# Editing a nanobody against a dinitrogenase iron-molybdenum cofactor biosynthesis domain-containing protein

Target: MRVAIPAEDDRGIKSNVSKHFGRSRYFVFVDIEGEDVKNVEVVEVPFEEHGPGDLPNFIKDHGAKIVLTYGIGRRAIEYFNSLGISVVTGVYGRISDVIKAFIGGKLKIDYDWKEKIEKEH

Starting nanobody, numbered sequentially along the chain: QVQLQESGGGLVQAGDSLRLSCTTSGSINNVVLMGWFRQAPGEEREFGASIRIDGTTNYADSVKGRFTISRDNAKNTVYLQMNSLKAEDTAVYYCAARPGLRVIDPEYVNYWGQGTQVTVSS

The predicted pose of the binder on its target:
Amino acid sequence: MRVAIPAEDDRGIKSNVSKHFGRSRYFVFVDIEGEDVKNVEVVEVPFEEHGPGDLPNFIKDHGAKIVLTYGIGRRAIEYFNSLGISVVTGVYGRISDVIKAFIGGKLKIDYDWKEKIEKEH
Amino acid sequence: QVQLQESGGGLVQAGDSLRLSCTTSGSINNVVLMGWFRQAPGEEREFGASIRIDGTTNYADSVKGRFTISRDNAKNTVYLQMNSLKAEDTAVYYCAARPGLRVIDPEYVNYWGQGTQVTVSS
């Protein structure tokens, strides 16, 4: 399966998970089979303006079934759900560590991410 | 918040079949893997079976070949088909969910259902 992760910059798995899905310019796509990472791809979002479905459709068009993100808006979540894409929220830290924890079943979730984002703007 | 609701438990005779269902409601975020654990009286919860959103399954050795886990993503429902039931399958069966690709240890489960009783009489 393919997993999409919004990145803070273009450094791929050495980047951190972006705090804001909708403002991310880079996405890391990871292909996982069983417990093995088969491929990693870094993709820059190919558009400057976007409507409410453009990022979700971009993720779908790249074949992702799961999005791992820290923050995300309700409308984006609803759009992903309508596309059959699962969203994991509250994911943080270095993307390489996140992938390892996701596969190993030890992924940490910040359940307070929404409150923390609202305090930070 | 993820909410899990089991159904389909009951009393059956050894050799019978039974199908459990688990429906996810509320927020469906953070649900990548769903599965079933079971707990016999006086014992700890033990892993039974799991299924990822991509259909990948995993089974405990004690149920392999007799139980089949499946999912209907359109209904947000996971099923456990239990065939050739034995007295030792008697337990409370719990639906489980988590945001990762693996679970065997109940301590790493993020969301639990309320449980449904399965009783197998000889």
């Amino acid at each position: 399966m393919r997993v999409a992760i919004p990145a803070e910059d273009d450094r791929g798995i050495k980047s951190n998970v972006s705090k804001h899905f909708g403002r991310s310019r880079y996405f890391v796509f990871v292909d996982i089979e069983g417990e093995d990472v088969k491929n990693v791809e870094v993709v820059e979002v190919p558009f400057e303006e976007h409507g409410p479905g453009d990022l979700p459709n971009f993720i779908k068009d790249h074949g992702a079934k799961i999005v791992l993100t820290y923050g995300i808006g309700r409308r984006a979540i609803e759009y992903f759900n309508s596309l059959g894409i699962s969203v994991v929220t509250g994911v943080y830290g270095r993307i390489s560590d996140v992938i390892k924890a996701f596969i190993g079943g030890k992924l940490k979730i910040d359940y307070d991410w929404k409150e923390k984002i609202e305090k930070e703007h | 918040q993820v909410q899990l609701q089991e159904s389909g438990g009951g009393l059956v005779q050894a050799g019978d079949s039974l199908r459990l269902s688990c429906t996810t409601s509320g927020s469906i975020n953070n649900v990548v893997l769903m599965g079933w654990f079971r707990q016999a009286p006086g014992e700890e919860r033990e892993f039974g079976a799991s299924i990822r959103i991509d259909g990948t399954t995993n089974y405990a050795d004690s149920v392999k070949g007799r139980f089949t886990i499946s999912r209907d993503n359109a209904k947000n429902t996971v099923y456990l088909q239990m065939n050739s039931l034995k007295a030792e399958d008697t337990a409370v069966y719990y639906c489980a969910a988590r945001p990762g690709l693996r679970v065997i240890d109940p301590e790493y489960v993020n969301y639990w259902g309320q449980g449904t009783q399965v009783t197998v009489s000889s």

All structures and effects below come from comparing computed predictions, not from measurement.

## V32I/Y108Q

How does V32I/Y108Q compare with the starting nanobody, the first reference?

Result: Predicted affinity rises sharply, and this mutant becomes the reference. In CDR1, the larger I32 keeps valine's packing against target I66 and F102 and adds V88, plausibly filling this hydrophobic patch better. In CDR3, Q108 trades packing on target K106 for a hydrogen bond to the G104 backbone. Either edit could be responsible.

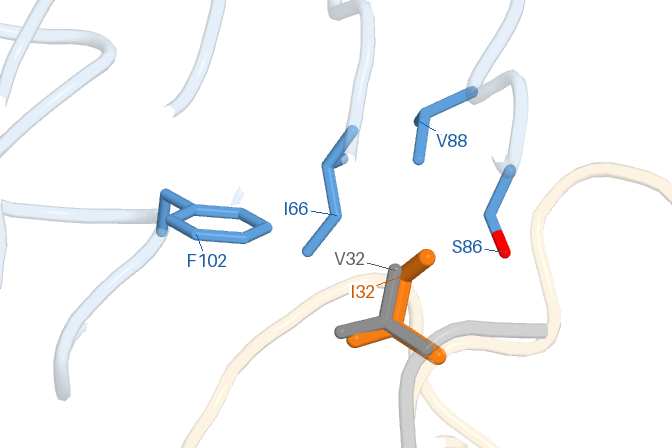
V32I beside target I66, V88 and F102, with the old side chain gray, the new one orange and target residues blue. Each close-up shows one of several predicted models, with close polar atoms joined by dashes; the text counts only contacts that most of the models share.

## I53V/N58K

What does I53V/N58K do in CDR2?

Result: The pair is predicted to improve binding and is kept. The smaller V53 still rests on target I66, while position 58 has no stable contact before or after. Binder R52 regains a hydrogen bond to the target G34 backbone, but the cause of the gain is unclear.

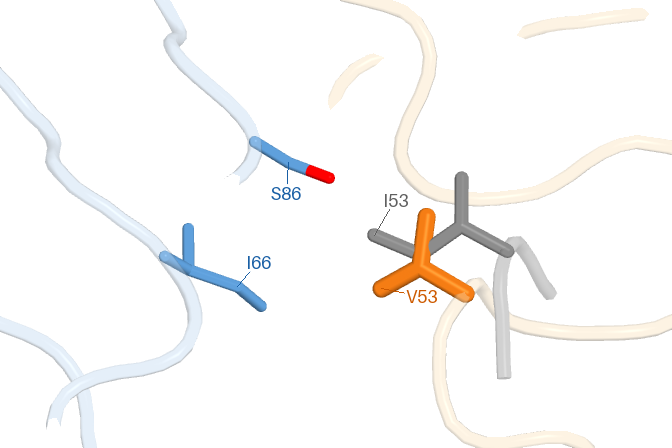
I53V with target I66 and S86.

## N29P/R52K/V53P/N110F

How does N29P/R52K/V53P/N110F fare?

Result: It is predicted to bind far more weakly. The model cannot place it reliably. In the reference, binder N29 grazes target I77, N81 and V87, R52 bonds to G34, V53 touches I66, and N110 bonds to target Y111. The prolines may distort CDR1 and CDR2, though no edit is isolated.

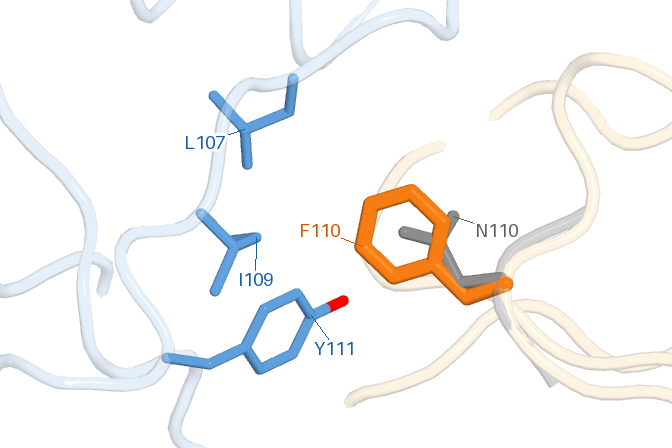
N110F overlaid on the reference pose, near target L107, I109 and Y111.

## N30L/I32L

What follows from N30L/I32L in CDR1?

Result: Predicted affinity falls steeply, and the pose is uncertain. Binder N30 normally hydrogen-bonds to V87 and T89 on a target strand, and leucine's side chain has no polar group to offer there. L32 also branches differently from isoleucine, so it may suit the I66, V88 and F102 patch less well.

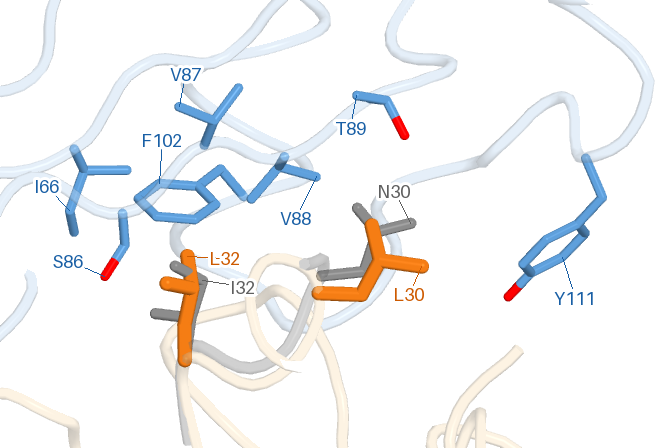
N30L/I32L with target I66, V87, V88, T89 and F102.

## I28V/L33A/E107S/N110A

How does I28V/L33A/E107S/N110A affect binding?

Result: This mutant is predicted to bind more tightly and becomes the reference. V28 loses contact with target N81, A110 gives up the bond to target Y111, S107 just brushes target K106, and position 33 stays out of contact. Binder R52 gains a salt bridge to target E35, which may help offset the losses.

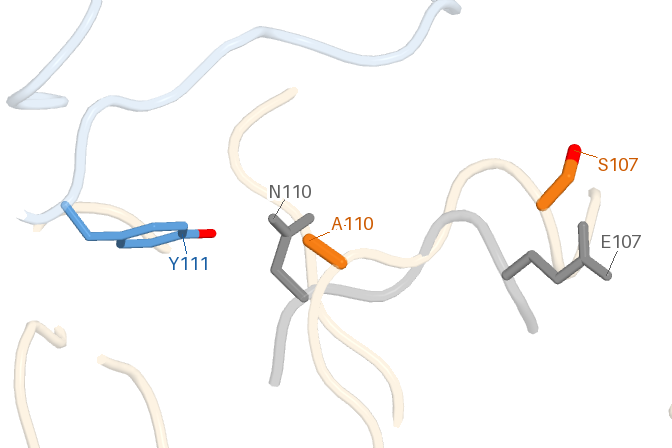
E107S/N110A with target Y111.

## D54S/L101V

What happens with D54S/L101V?

Result: The edits are predicted to impair binding severely. No dependable pose emerges. Binder D54 lies against target M1, while L101 in CDR3 nestles among target M1, I32, F102 and I103 and forms a backbone hydrogen bond with F102. Valine may be too short for this hydrophobic pocket, although D54S could contribute.

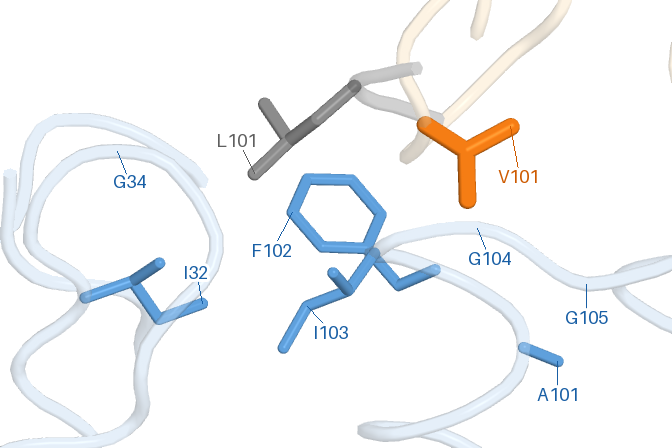
L101V overlaid on the reference pose, near target I32, F102 and I103.

## R52E/L101Y

How does R52E/L101Y compare with the reference?

Result: Predicted affinity falls a long way. E52 loses arginine's bonds to target G34 and E35, and its negative charge may repel E35. Y101 keeps its contacts with target M1 and F102 but touches G34 instead of I32 and I103, suggesting a poorer fit. Neighbouring binder R102 also loses its contacts.

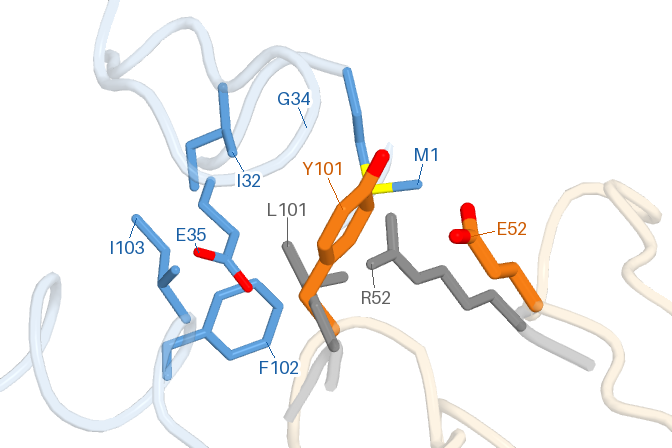
R52E/L101Y with target M1, I32, G34, E35, F102 and I103.

## N30L/I32T/G100L/L101P

What is the effect of N30L/I32T/G100L/L101P?

Result: Much weaker binding is predicted, with no trustworthy pose. L30 lacks the amide suited to target T89, T32 brings a hydroxyl to the hydrophobic patch, and L100 adds bulk near target F102. P101 has no backbone NH to donate toward F102. Any of these could matter.

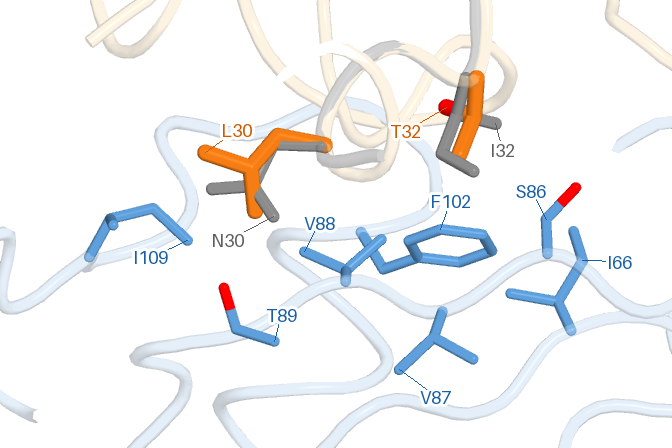
N30L/I32T overlaid on the reference pose, near target I66, V88, T89 and F102.

## G100E/Y111V

How does G100E/Y111V fare in CDR3?

Result: It is predicted to impair binding greatly. Its placement is uncertain. Binder G100 only skims target F102, and glutamate may crowd a charge into these nonpolar surroundings. Valine also lacks the ring and hydroxyl with which binder Y111 stacks against and bonds to the target's own Y111.

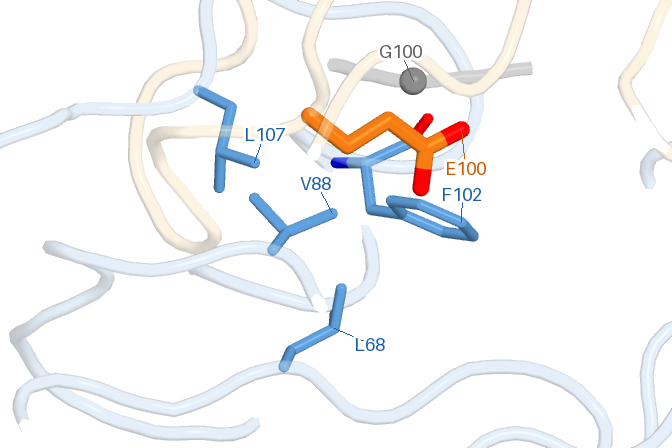
G100E overlaid on the reference pose, near target L68, V88, F102 and L107.

## N29T/I32V/R52K/R98Y

What does N29T/I32V/R52K/R98Y do?

Result: Predicted affinity falls. The pose shifts, and T29 replaces hydrogen bonds to target V87 and T89 with packing there and on I77. V32 no longer reaches target V88, K52 loses G34 and E35, and Y98 loses arginine's bonds to the target backbone at A101, F102 and G105. These effects cannot be separated.

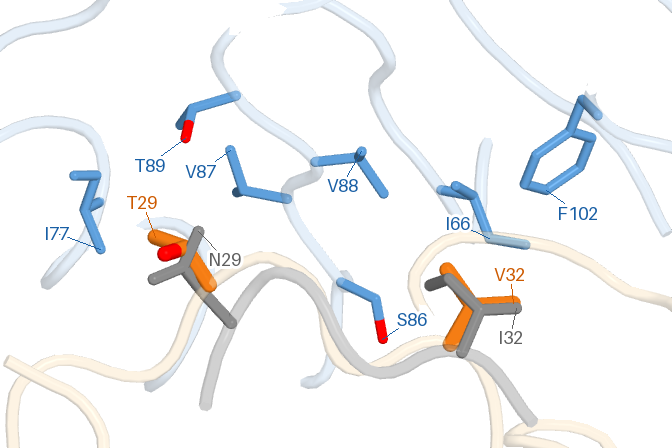
N29T/I32V with target I66, I77, V87, V88, T89 and F102.

## T56I/V103L

How does T56I/V103L affect binding?

Result: The mutant is predicted to bind more tightly, so it becomes the reference. Neither position, in CDR2 and CDR3 respectively, consistently touches the target before or after. Binder R52 loses its salt bridge and Q108 its hydrogen bond, so the contacts do not explain the gain.

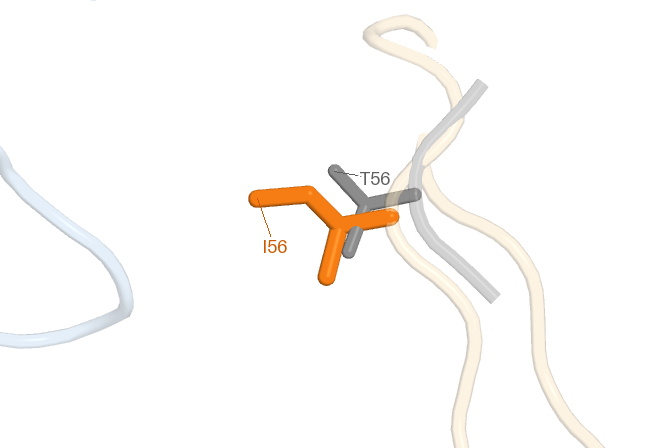
T56I, with no target residue close enough to be drawn.

## K58M/P99L/G100R/L101E

What follows from K58M/P99L/G100R/L101E?

Result: Predicted affinity falls sharply, leaving no reliable pose. In the reference, binder K58 now forms a salt bridge with target E35, which methionine cannot do, and P99 rests on target L107 and I109. R100 and E101 put charges by the hydrophobic pocket around target F102, probably at a cost.

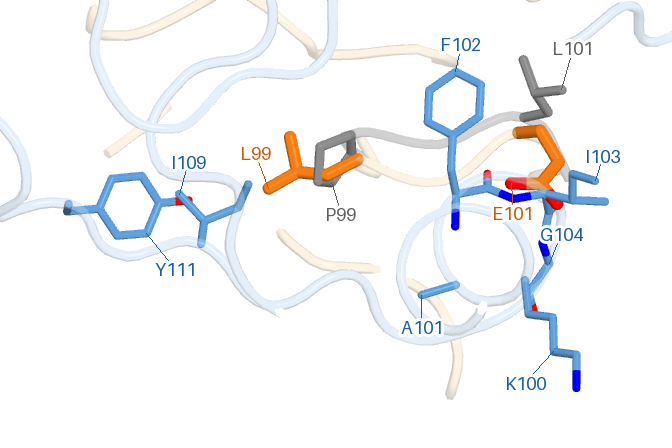
P99L/L101E overlaid on the reference pose, near target F102, I103 and I109.

## R52T/I104T

What happens with R52T/I104T?

Result: Predicted affinity is about unchanged, and the reference stays. T52 loses the bond to target G34, and binder position 104 remains out of contact. Binder N29 and Q108 regain bonds to target T89 and G104, respectively. Arginine at 52 therefore seems dispensable here.

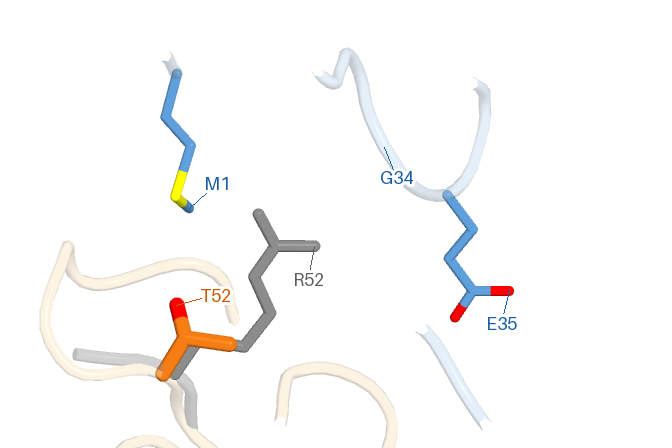
R52T with target M1, G34 and E35.

## I32L/L101D

How does I32L/L101D fare?

Result: It is predicted to bind much more weakly. The model finds no convincing pose. Both edits alter side chains that press on target F102: L32 changes shape, and D101 offers a short, charged group to a nonpolar pocket. Burying that charge is likely costly, though neither edit is tested alone.

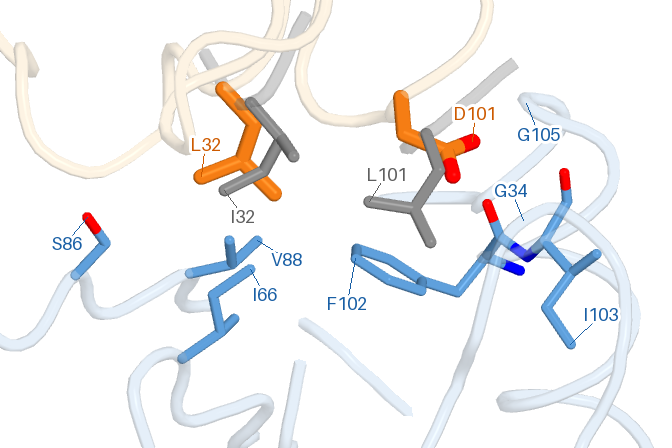
I32L/L101D with target I66, V88, F102 and I103.

## R98G/I104T

What does R98G/I104T do in CDR3?

Result: Predicted affinity rises, and both edits are kept. G98 gives up bonds to the target backbone at A101 and G105, and T104 makes no steady contact. Binder N30, V53 and Q108 regain contacts with target V87, I66 and G104, respectively, while binder Y111 loses its own. Since I104T brought no gain alongside R52T, R98G is the likelier contributor, perhaps by letting the loop resettle.

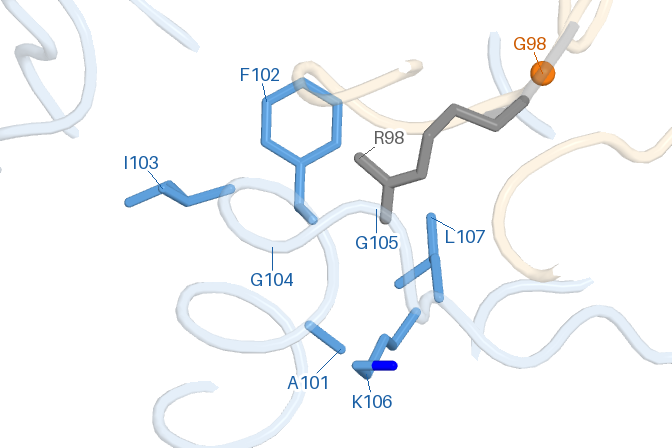
R98G with target A101, F102 and G105.

## I32L/V53A

How does I32L/V53A compare with the reference?

Result: The pair is predicted to impair binding strongly. L32 still touches target I66, V88 and F102, but A53 falls short of I66, and binder N30 loses hydrogen bonds to target V87 and T89. Leucine may displace CDR1: every L32 mutant does poorly, although each carries another edit.

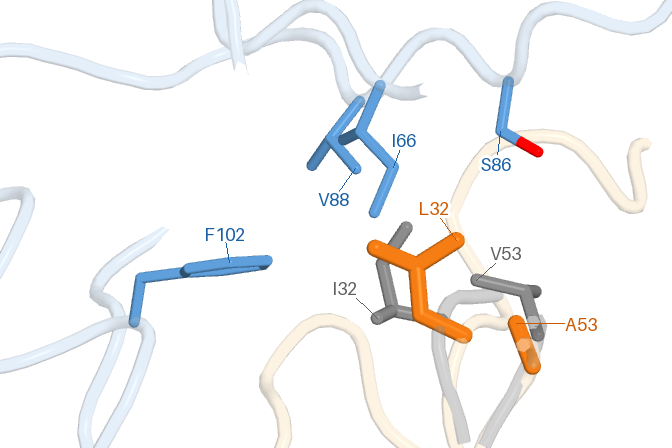
I32L/V53A with target I66, V88 and F102.

## The best design and what the target wants

The best design carries I28V/V32I/L33A/I53V/T56I/N58K/R98G/V103L/I104T/E107S/Y108Q/N110A. It has a confident modelled interface and is predicted to bind far more tightly than the start.

Final nanobody: QVQLQESGGGLVQAGDSLRLSCTTSGSVNNVIAMGWFRQAPGEEREFGASIRVDGITKYADSVKGRFTISRDNAKNTVYLQMNSLKAEDTAVYYCAAGPGLRLTDPSQVAYWGQGTQVTVSS

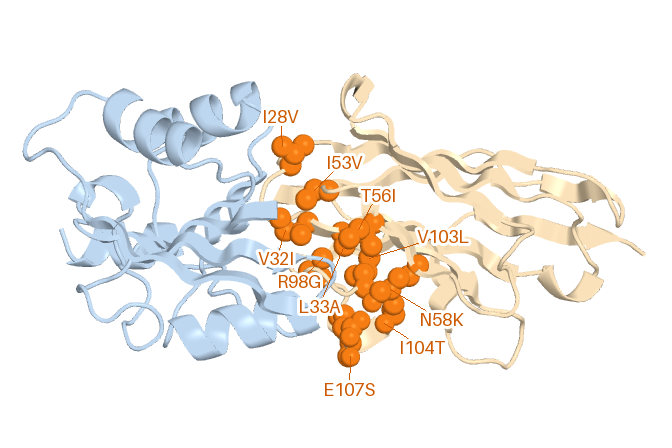
The final complex, target pale blue and binder pale orange, with side chains that differ from the start as orange spheres.

The predictions favor aliphatic side chains on the target's hydrophobic surface: binder L101 among target M1, I32, F102 and I103, binder I32 against I66, V88 and F102, and V53 on I66. Binder P99 and D54 extend the packing to target I109 and M1, respectively.

Around this core, they favor hydrogen bonds from binder N30 to target V87 and T89, from Q108 to the G104 backbone, and between the backbones of binder R102 and target I103. Positive charges at binder 58 and 102 pair with target E35. The original side chains at binder 52, 98 and 110 appear dispensable.

Although edits always come in groups, the predictions argue against replacing binder L101, G100 or N30, against leucine or threonine at 32, against alanine or proline at 53, and against a negative charge at 52, near target E35.